The site on this PilZ domain-containing protein from Acidobacteriota poses a mixed chemical problem. Acidic side chains lie close to hydrophobic ones and to exposed backbone, so a binder has to cover the greasy patches while offering partners to the polar groups it takes away from water. Our candidate is an antibody Fv, with VH and VL each numbered sequentially along the chain. All structures and outcomes here are a model's predictions, untested by experiment.

Target: MQRTRYPERRRTVRLPLQIPVKVRCRLPEGETIDLQASTYVISAHGALLLMDTPLIPGQSVRIFNEMTAESAECHVTSLREKRERRFVGVTFTSPNTDFWHIVFPKSGTRQAVRSPQTGALVPPGFRQDDHNQF

Starting Fv: VH: EVQLLESGGGLVQPGGSLRLSCAASGFTFSLYPMSWVRQAPGKGLELVSDIINGIDSPATYYSDSVKDRFTISRDDSKNTLYLQMNSLRAEDTAVYYCTVLVAIPKQYWGQGTLVTVSS VL: DIQLTQSPSSLSASVGDRVTITCRASQSLSGSSGNYLHWYQQKPGKAPKLLIYRASSLQSGVPSRFSGSGSGTDFTLTISSLQPEDFATYYCQHFRTLPFTFGGGTKVEIK

The predicted pose of the binder on its target:
Amino acid sequence: MQRTRYPERRRTVRLPLQIPVKVRCRLPEGETIDLQASTYVISAHGALLLMDTPLIPGQSVRIFNEMTAESAECHVTSLREKRERRFVGVTFTSPNTDFWHIVFPKSGTRQAVRSPQTGALVPPGFRQDDHNQF
Amino acid sequence: EVQLLESGGGLVQPGGSLRLSCAASGFTFSLYPMSWVRQAPGKGLELVSDIINGIDSPATYYSDSVKDRFTISRDDSKNTLYLQMNSLRAEDTAVYYCTVLVAIPKQYWGQGTLVTVSS
Amino acid sequence: DIQLTQSPSSLSASVGDRVTITCRASQSLSGSSGNYLHWYQQKPGKAPKLLIYRASSLQSGVPSRFSGSGSGTDFTLTISSLQPEDFATYYCQHFRTLPFTFGGGTKVEIK
């Protein structure tokens, strides 16, 4: 049996932009705390956060976009430490493609394009892969 | 308290260049996107440029009226935002404001610096 | 870029009048968290002051005679009873996507 011509693929454009966020999470004792962080990479489906406090994969958190005061429910998808920096991957629990207020280039585009708004070159994402998770 | 102080305005001839500075204090400068907004005499507010830090280089956004002539930059070690203005035209005459792109209710604007482009 | 068109560009009104200013966007400003539009007041020689955020929320310290409404592409700032201190120019600004551009402004003059 031949494979289908159109395999189901999730194409994620990632932008390496640092946006200030506040992360609201619940401690095991039930207390809610707010943590200051920033994004390291963003996508239409979530972000890779740079933060001092480790969060546990599977954990639910609320992320506040400090540019706009908007919030979104997320779950933690990864925790990685590299070069003494801590990276926490998060994915929006529900679709929220306008959360970052930045236009993402369409997936599958392999060439850098010049933004009509800024004149800056906007590269295609460095990490186009088959899933939406960091 | 957040403070933003623009400087570097003045009188310049058409075709000339000028660099504006905005000294920032009272917040962790490197975490926040920044903007320049201008207002020509008797006219409305116009976005000039936005800047967001990035891993390799910042993302920058320009209005069409200044694209390829103006360059926004920042020096996080000095808590300073810059606007390099080249090929100045009479229509660039305005008060230039420095702003922080932050959420409600925090709205932070500098006092402005006047740029006059005239023969 | 998203263009914002304000109307009228100027108006004159008497103290106590109801004043309505409109802002029309070239694209929808609606999203997951509501409507991405702010209203500012600017008095001569001063930096702009936020009045209304997210189309309809009143900023702290702003008198209740100011209100905002609308969704999608059409938005309205209303002053229910104009006061002498409301002489100013009013601007809308969107934050749908960067760059966050402004409307052309509406100058309100009090007779």
């Amino acid at each position: 049996m031949q494979r289908t011509r159109y395999p189901e693929r999730r194409r994620t454009v990632r932008l390496p932009l640092q946006i200030p966020v506040k992360v609201r999470c619940r401690l095991p004792e039930g207390e809610t705390i707010d943590l200051q962080a920033s994004t390291y990479v963003i996508s239409a489906h979530g972000a890779l956060l740079l933060m001092d406090t480790p969060l546990i994969p599977g954990q639910s958190v609320r992320i506040f976009n400090e540019m706009t005061a908007e919030s979104a429910e997320c779950h933690v998808t990864s925790l990685r430490e590299k070069r003494e920096r801590r990276f926490v991957g998060v994915t929006f629990t529900s679709p929220n493609t306008d959360f970052w207020h930045i236009v993402f280039p369409k997936s599958g585009t392999r060439q850098a394009v010049r933004s009509p708004q800024t004149g800056a070159l906007v590269p295609p994402g460095f990490r186009q892969d088959d899933h939406n998770q960091f | 308290e957040v403070q933003l102080l623009e400087s570097g305005g003045g009188l310049v001839q058409p075709g000339g260049s000028l660099r504006l500075s905005c000294a920032a204090s009272g917040f962790t400068f490197s975490l926040y996107p920044m903007s320049w907004v201008r207002q020509a005499p008797g006219k409305g507010l116009e976005l000039v440029s936005d800047i967001i830090n990035g891993i390799d280089s910042p993302a920058t956004y320009y209005s069409d009226s200044v694209k390829d002539r103006f360059t926004i930059s920042r020096d996080d070690s000095k808590n300073t935002l810059y606007l390099q203005m080249n090929s100045l035209r009479a229509e660039d005459t305005a008060v230039y404001y420095c702003t922080v792109l932050v959420a409600i209710p925090k709205q932070y604007w500098g006092q402005g610096t006047l740029v006059t482009v005239s023969s | 870029d998203i263009q914002l068109t304000q109307s009228p560009s100027s108006l004159s009104a008497s103290v106590g009048d109801r004043v309505t200013i409109t802002c029309r966007a070239s694209q929808s400003l609606s999203g997951s968290s509501g409507n991405y539009l702010h209203w500012y007041q600017q008095k001569p020689g001063k930096a702009p002051k936020l009045l209304i955020y997210r189309a309809s929320s009143l900023q702290s310290g702003v008198p209740s005679r100011f209100s905002g409404s609308g969704s999608g592409t059409d938005f309205t700032l209303t002053i229910s009873s104009l006061q002498p201190e409301d002489f100013a120019t009013y601007y809308c600004q969107h934050f749908r996507t960067l760059p966050f551009t402004f409307g052309g402004g509406t100058k309100v003059e009090i007779k």

Each design is compared with the reference, the best design so far, which at first is the starting Fv.

## Design 1: VH N53I+V102L

Would VH N53I+V102L hurt how this binder sticks to the target? Yes, it's predicted to hurt badly. In CDR-H2, Asn53 shares a backbone hydrogen bond with target Gln18, whereas Ile53 merely rests against it. Position 102 in CDR-H3 only grazes the target either way. The binder shifts and VH Ala103 loses its backbone bond to target Glu66, though neither mutation can be singled out.

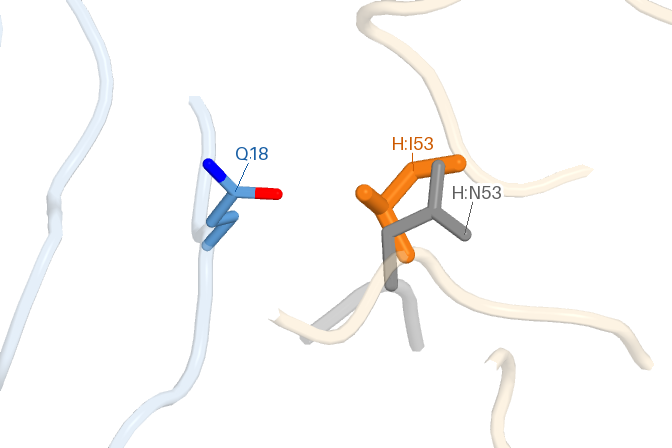
VH N53I beside target Gln18, with the old side chain gray, the new one orange and the target blue. In every panel, a dashed line is a polar contact in that particular model; the text goes by what most predictions agree on, which may be fewer bonds.

## Design 2: VH P33W + VL T97I

How does VH P33W + VL T97I affect the thermodynamic favourability of binding? It is predicted to go down. In CDR-H1, Trp33 keeps proline's contact with target Met67, trades Pro20 for Ile19 and hydrogen-bonds to the Gln18 backbone. In CDR-L3, Ile97 touches target His101 and Val103 as threonine does. The binder moves, perhaps to fit the bulky tryptophan, and loses hydrogen bonds to target Glu66 and Asp98.

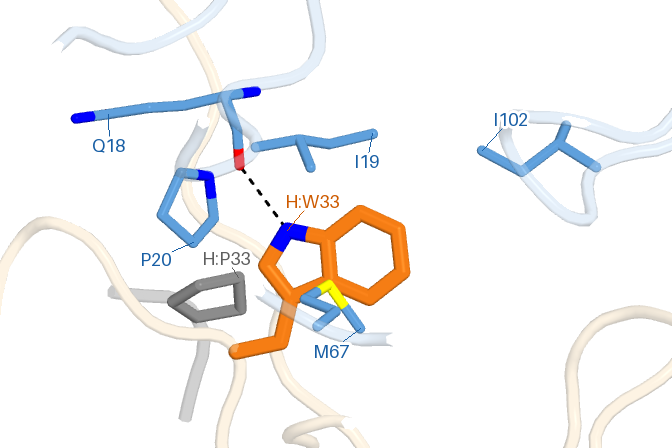
VH P33W among target Gln18, Ile19, Pro20, Met67 and Ile102.

## Design 3: VH Y32E + VL Y36L

Will the target be bound less tightly after VH Y32E + VL Y36L? Yes, far less tightly, the model predicts. VH Tyr32 lies against target Pro20, while VL Tyr36 in CDR-L1 hydrogen-bonds to target Glu70 and Asp98 and touches His101. With both rings gone, the binder cannot be placed reliably, so its new contacts are unknown.

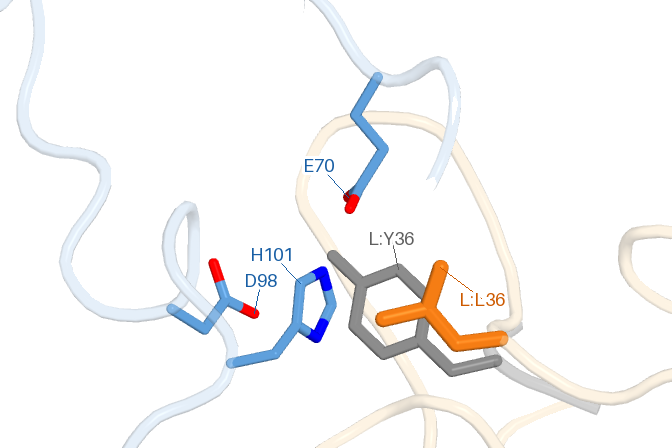
VL Y36L laid onto the reference pose, near target Glu70, Asp98 and His101.

## Design 4: VL S33N+F100T

Would VL S33N+F100T weaken the binder's grip? Yes, a large loss is expected. Ser33 in CDR-L1 hydrogen-bonds to target Glu70, and Phe100 in CDR-L3 sits against target His101. No dependable arrangement emerges for the mutant. Threonine may be too small to cover the histidine, but either mutation could be responsible.

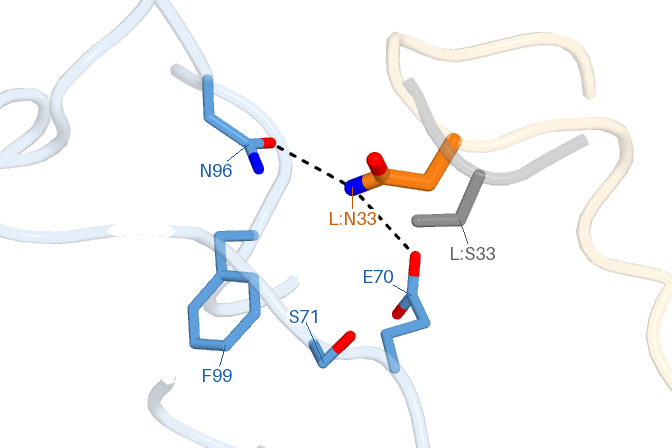
VL S33N with target Glu70, Ser71, Asn96 and Phe99.

## Design 5: VL Y36I

What does VL Y36I do to the favourability of binding? Computed favourability falls steeply, and the binding geometry becomes uncertain. Isoleucine has neither a hydroxyl for target Glu70 and Asp98 nor a flat ring to lay against His101. Leucine lacks both too, so the same deficit plausibly contributes to design 3.

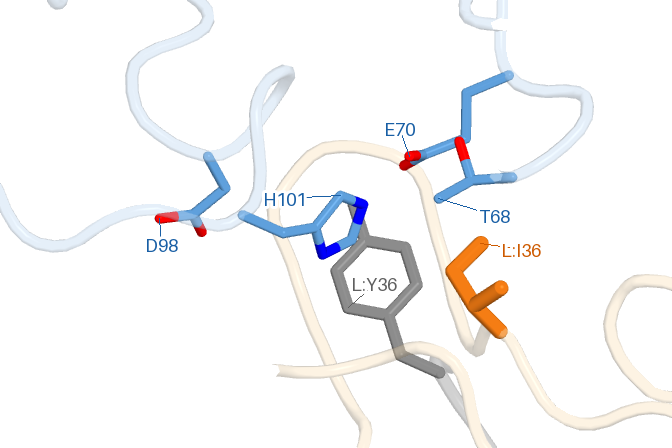
VL Y36I with target Thr68, Glu70, Asp98 and His101.

## Design 6: VL R96Y+T97S

Will the target be held less tightly after VL R96Y+T97S? Yes, the predicted hold is much looser. Tyr96 keeps the backbone bond to target His101 but cannot replace arginine's salt bridge with Asp98. Ser97 gives up threonine's contact with target Val103 and only brushes His101. New VH contacts do not compensate. The lost charge pairing is a likely cause, though it is not tested alone.

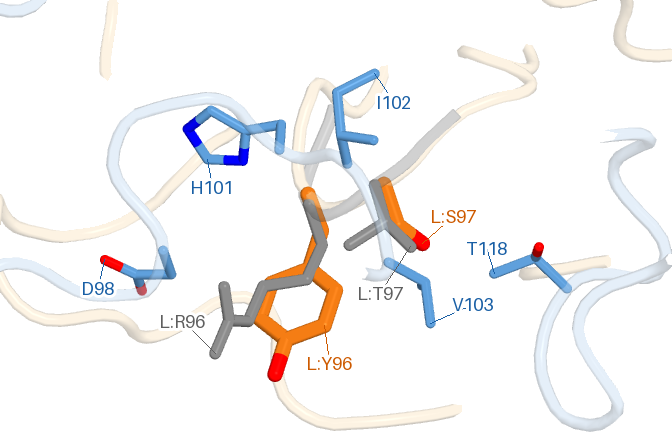
VL R96Y+T97S with target Asp98, His101, Ile102, Val103 and Thr118.

## Design 7: VH N53Y

Would VH N53Y hurt binding? Yes, it's predicted to hurt a great deal. Asn53 pairs with target Gln18 through its backbone, and the tyrosine version is too uncertain to show whether that survives. Together with design 1, this suggests that large side chains fit poorly here.

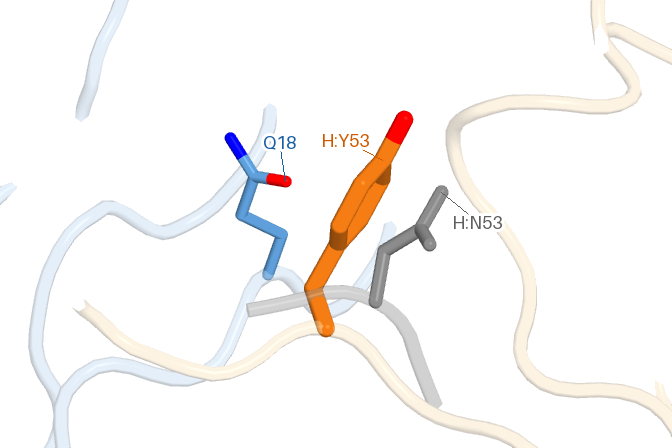
VH N53Y laid onto the reference pose, beside target Gln18.

## Design 8: VL R54V

How does the favourability of binding respond to VL R54V? It drops sharply in the model. Arg54 in CDR-L2 donates a hydrogen bond to the backbone of target Thr68. Short, nonpolar valine has no such donor, a plausible explanation, although the mutant's placement is unresolved.

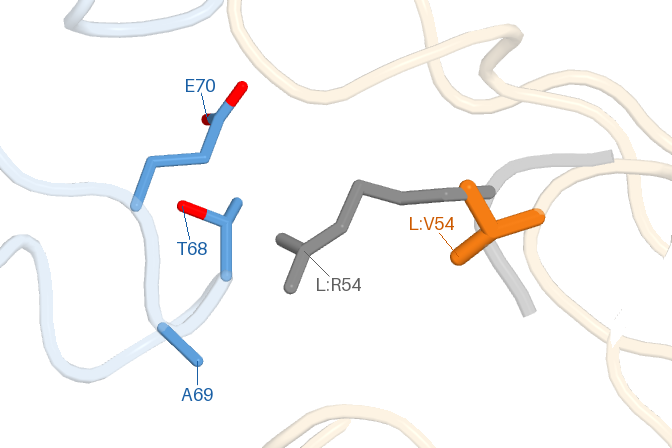
VL R54V with target Thr68, Ala69 and Glu70.

## Design 9: VL F95T

Will binding be less tight after VL F95T? Yes, it is expected to be far weaker. Phe95 in CDR-L3 nestles against target Thr68 and His101, and its backbone bonds to His101. The threonine version yields no trustworthy complex, perhaps because removing the ring leaves a gap.

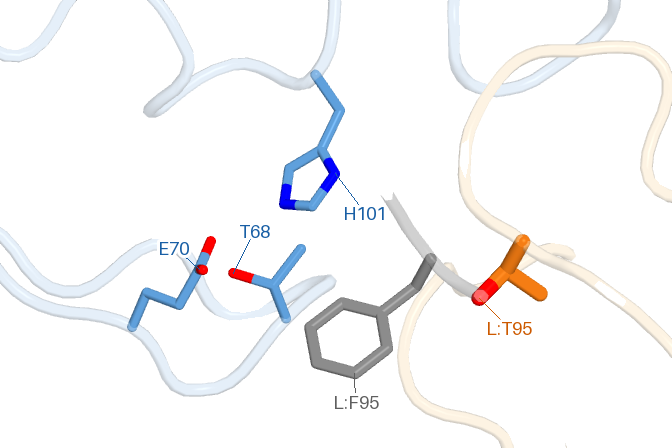
VL F95T with target Thr68, Glu70 and His101.

## Design 10: VH N53P + VL F95Y

Would VH N53P + VL F95Y hurt how the binder sticks? No, it's actually predicted to help. VH Pro53 keeps the backbone bond to target Gln18, and VL Tyr95 keeps phenylalanine's contacts with target Thr68 and His101. Elsewhere, VH Ile55 reaches target Pro123, and VL Ser33 loses its bond to target Glu70. These contacts hardly explain the gain, but proline may stiffen CDR-H2 in a useful shape. Both mutations pass into the new reference.

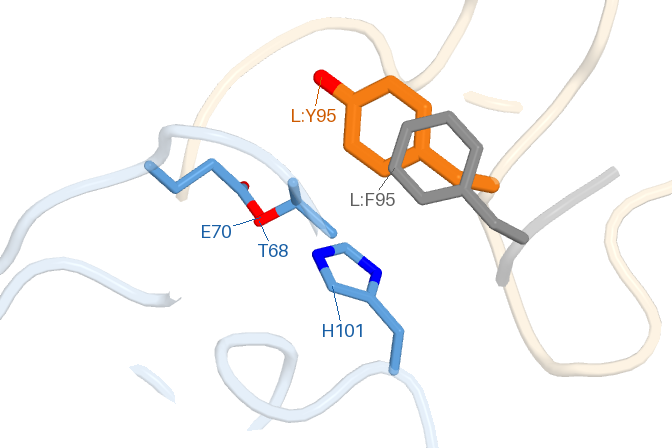
VL F95Y with target Thr68, Glu70 and His101.

## Design 11: VH A59T

How is the favourability of binding affected by VH A59T? The prediction is a large fall. In the reference, Ala59 of CDR-H2 tucks against target Leu17 and Gln117. Branched, polar threonine may not fit there, but its modelled position is too doubtful to tell.

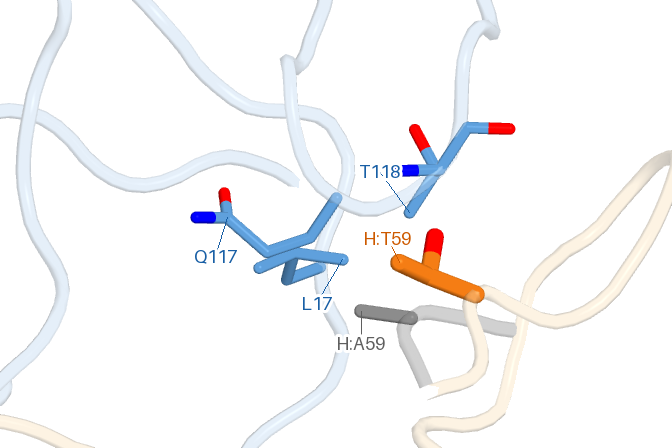
VH A59T laid onto the reference pose, near target Leu17, Gln117 and Thr118.

## Design 12: VH P53L + VL G31P

Will the target be bound less tightly after VH P53L + VL G31P? Yes, much less tightly, by prediction. VH Leu53 retains the backbone bond to target Gln18, and VL Pro31 presses on target Asp98, which glycine scarcely reaches. Yet the binder shifts, gaining some contacts while losing others with target Leu17, Met67 and Pro123. Both mutations alter backbone freedom, so either could reshape its loop.

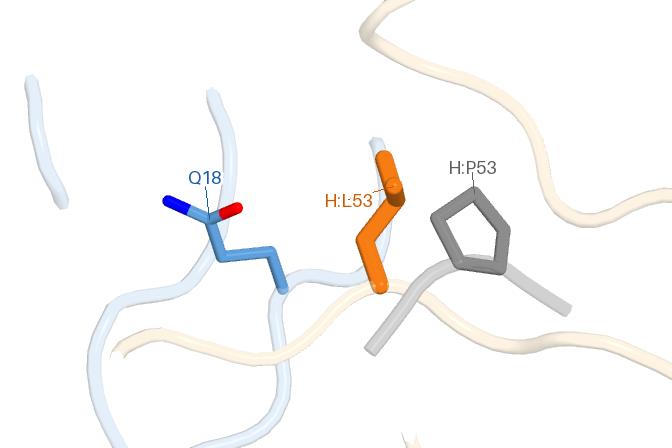
VH P53L beside target Gln18.

## Design 13: VL L98Q

Would VL L98Q harm the binder's hold? Yes, the expected harm is large. Leu98 in CDR-L3 makes a hydrophobic contact with target Ile102. Gln98 keeps the backbone bond to target His101 but leans on Gln117 instead, and the binder moves, shedding VH contacts with target Leu17, Glu66 and Pro123. A polar amide seems a poor partner for the isoleucine.

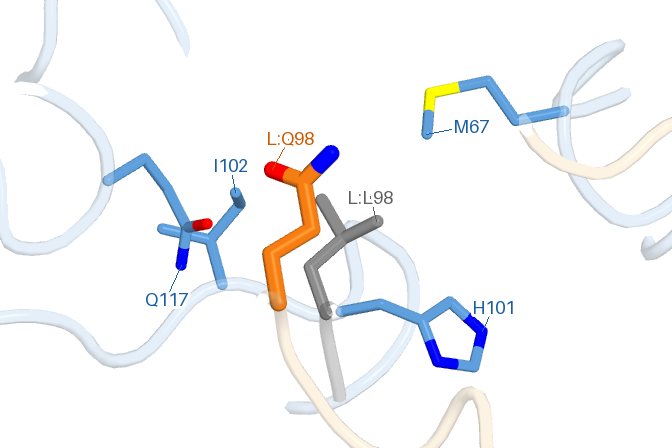
VL L98Q with target Met67, His101, Ile102 and Gln117.

## Design 14: VL Y95F

What happens to the favourability of binding with VL Y95F? It is predicted to go up. The restored phenylalanine keeps the contacts with target Thr68 and His101 and also meets Glu70. Nearby, VL Tyr53 and Arg54 settle against target Ala69 and Glu70, while a few contacts elsewhere lapse. Tyrosine's hydroxyl has no evident partner on the target, so it may carry a cost without a return. This design becomes the reference.

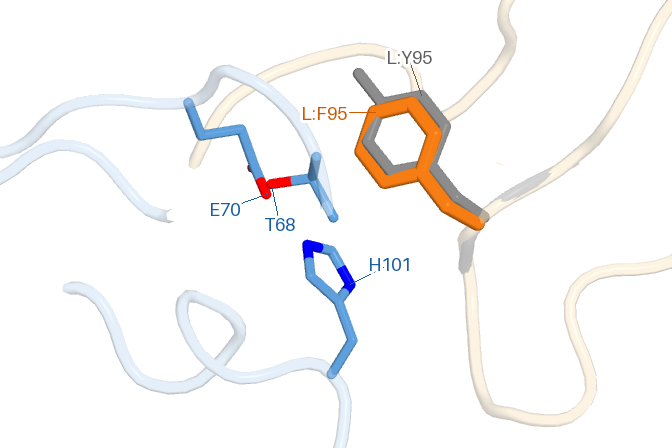
VL Y95F with target Thr68, Glu70 and His101.

## Design 15: VL G31E+S33G

Will the target be gripped less tightly after VL G31E+S33G? Yes, modelled binding is far weaker. Both positions touch the target only lightly in the reference, and Gly33 remains marginal. Glu31, however, puts a negative charge beside target Asp98. The binder shifts, and VL Ser32 and Tyr36 lose their hydrogen bonds to that aspartate. Repulsion is the likely reason, although glycine may also loosen the loop.

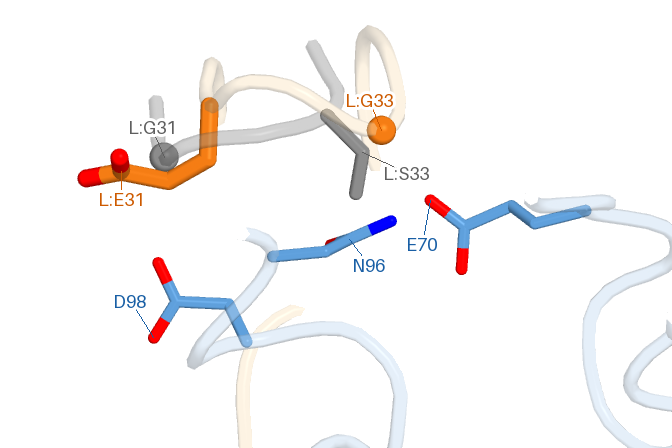
VL G31E+S33G with target Glu70, Asn96 and Asp98.

## What this target asks of a binder

Design 14 is the best overall, and is predicted to bind far better than the start. With VL position 95 back to phenylalanine, its only difference is VH N53P, which therefore earns the credit.

Final Fv: VH: EVQLLESGGGLVQPGGSLRLSCAASGFTFSLYPMSWVRQAPGKGLELVSDIIPGIDSPATYYSDSVKDRFTISRDDSKNTLYLQMNSLRAEDTAVYYCTVLVAIPKQYWGQGTLVTVSS VL: DIQLTQSPSSLSASVGDRVTITCRASQSLSGSSGNYLHWYQQKPGKAPKLLIYRASSLQSGVPSRFSGSGSGTDFTLTISSLQPEDFATYYCQHFRTLPFTFGGGTKVEIK

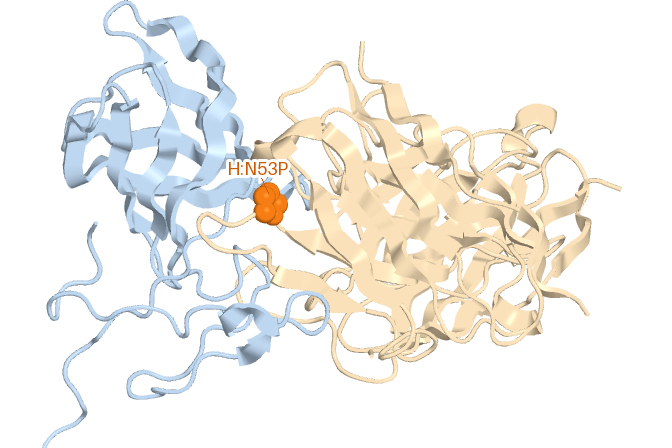
The final complex, with the target pale blue, the binder pale orange and the VH N53P side chain as orange spheres.

In VH, the predictions favour backbone pairing supported by nonpolar side chains. Pro53 and Ile55 bond to target Gln18 and Pro16, Ala103 and Ile104 bond to target Glu66, and Tyr32 and Pro33 cover target Pro20. Proline is the best residue tried at 53, probably because it restrains the loop, and small alanine is preferred to threonine at 59.

In VL, they favour aromatic rings around target His101: tyrosine at 36, where the hydroxyl has an acidic partner, and phenylalanine at 95 and probably 100. Ser32 and Arg96 complement target Asp98, Arg54 reaches the target backbone at Ala69, and hydrophobic Leu98 suits target Ile102.

The modelled results argue against adding bulk at VH 33, 53 or 59, stripping VL of these rings and arginines, making VL 98 polar, or placing an acid beside target Asp98. Where such a warning rests only on paired mutations, it is more tentative.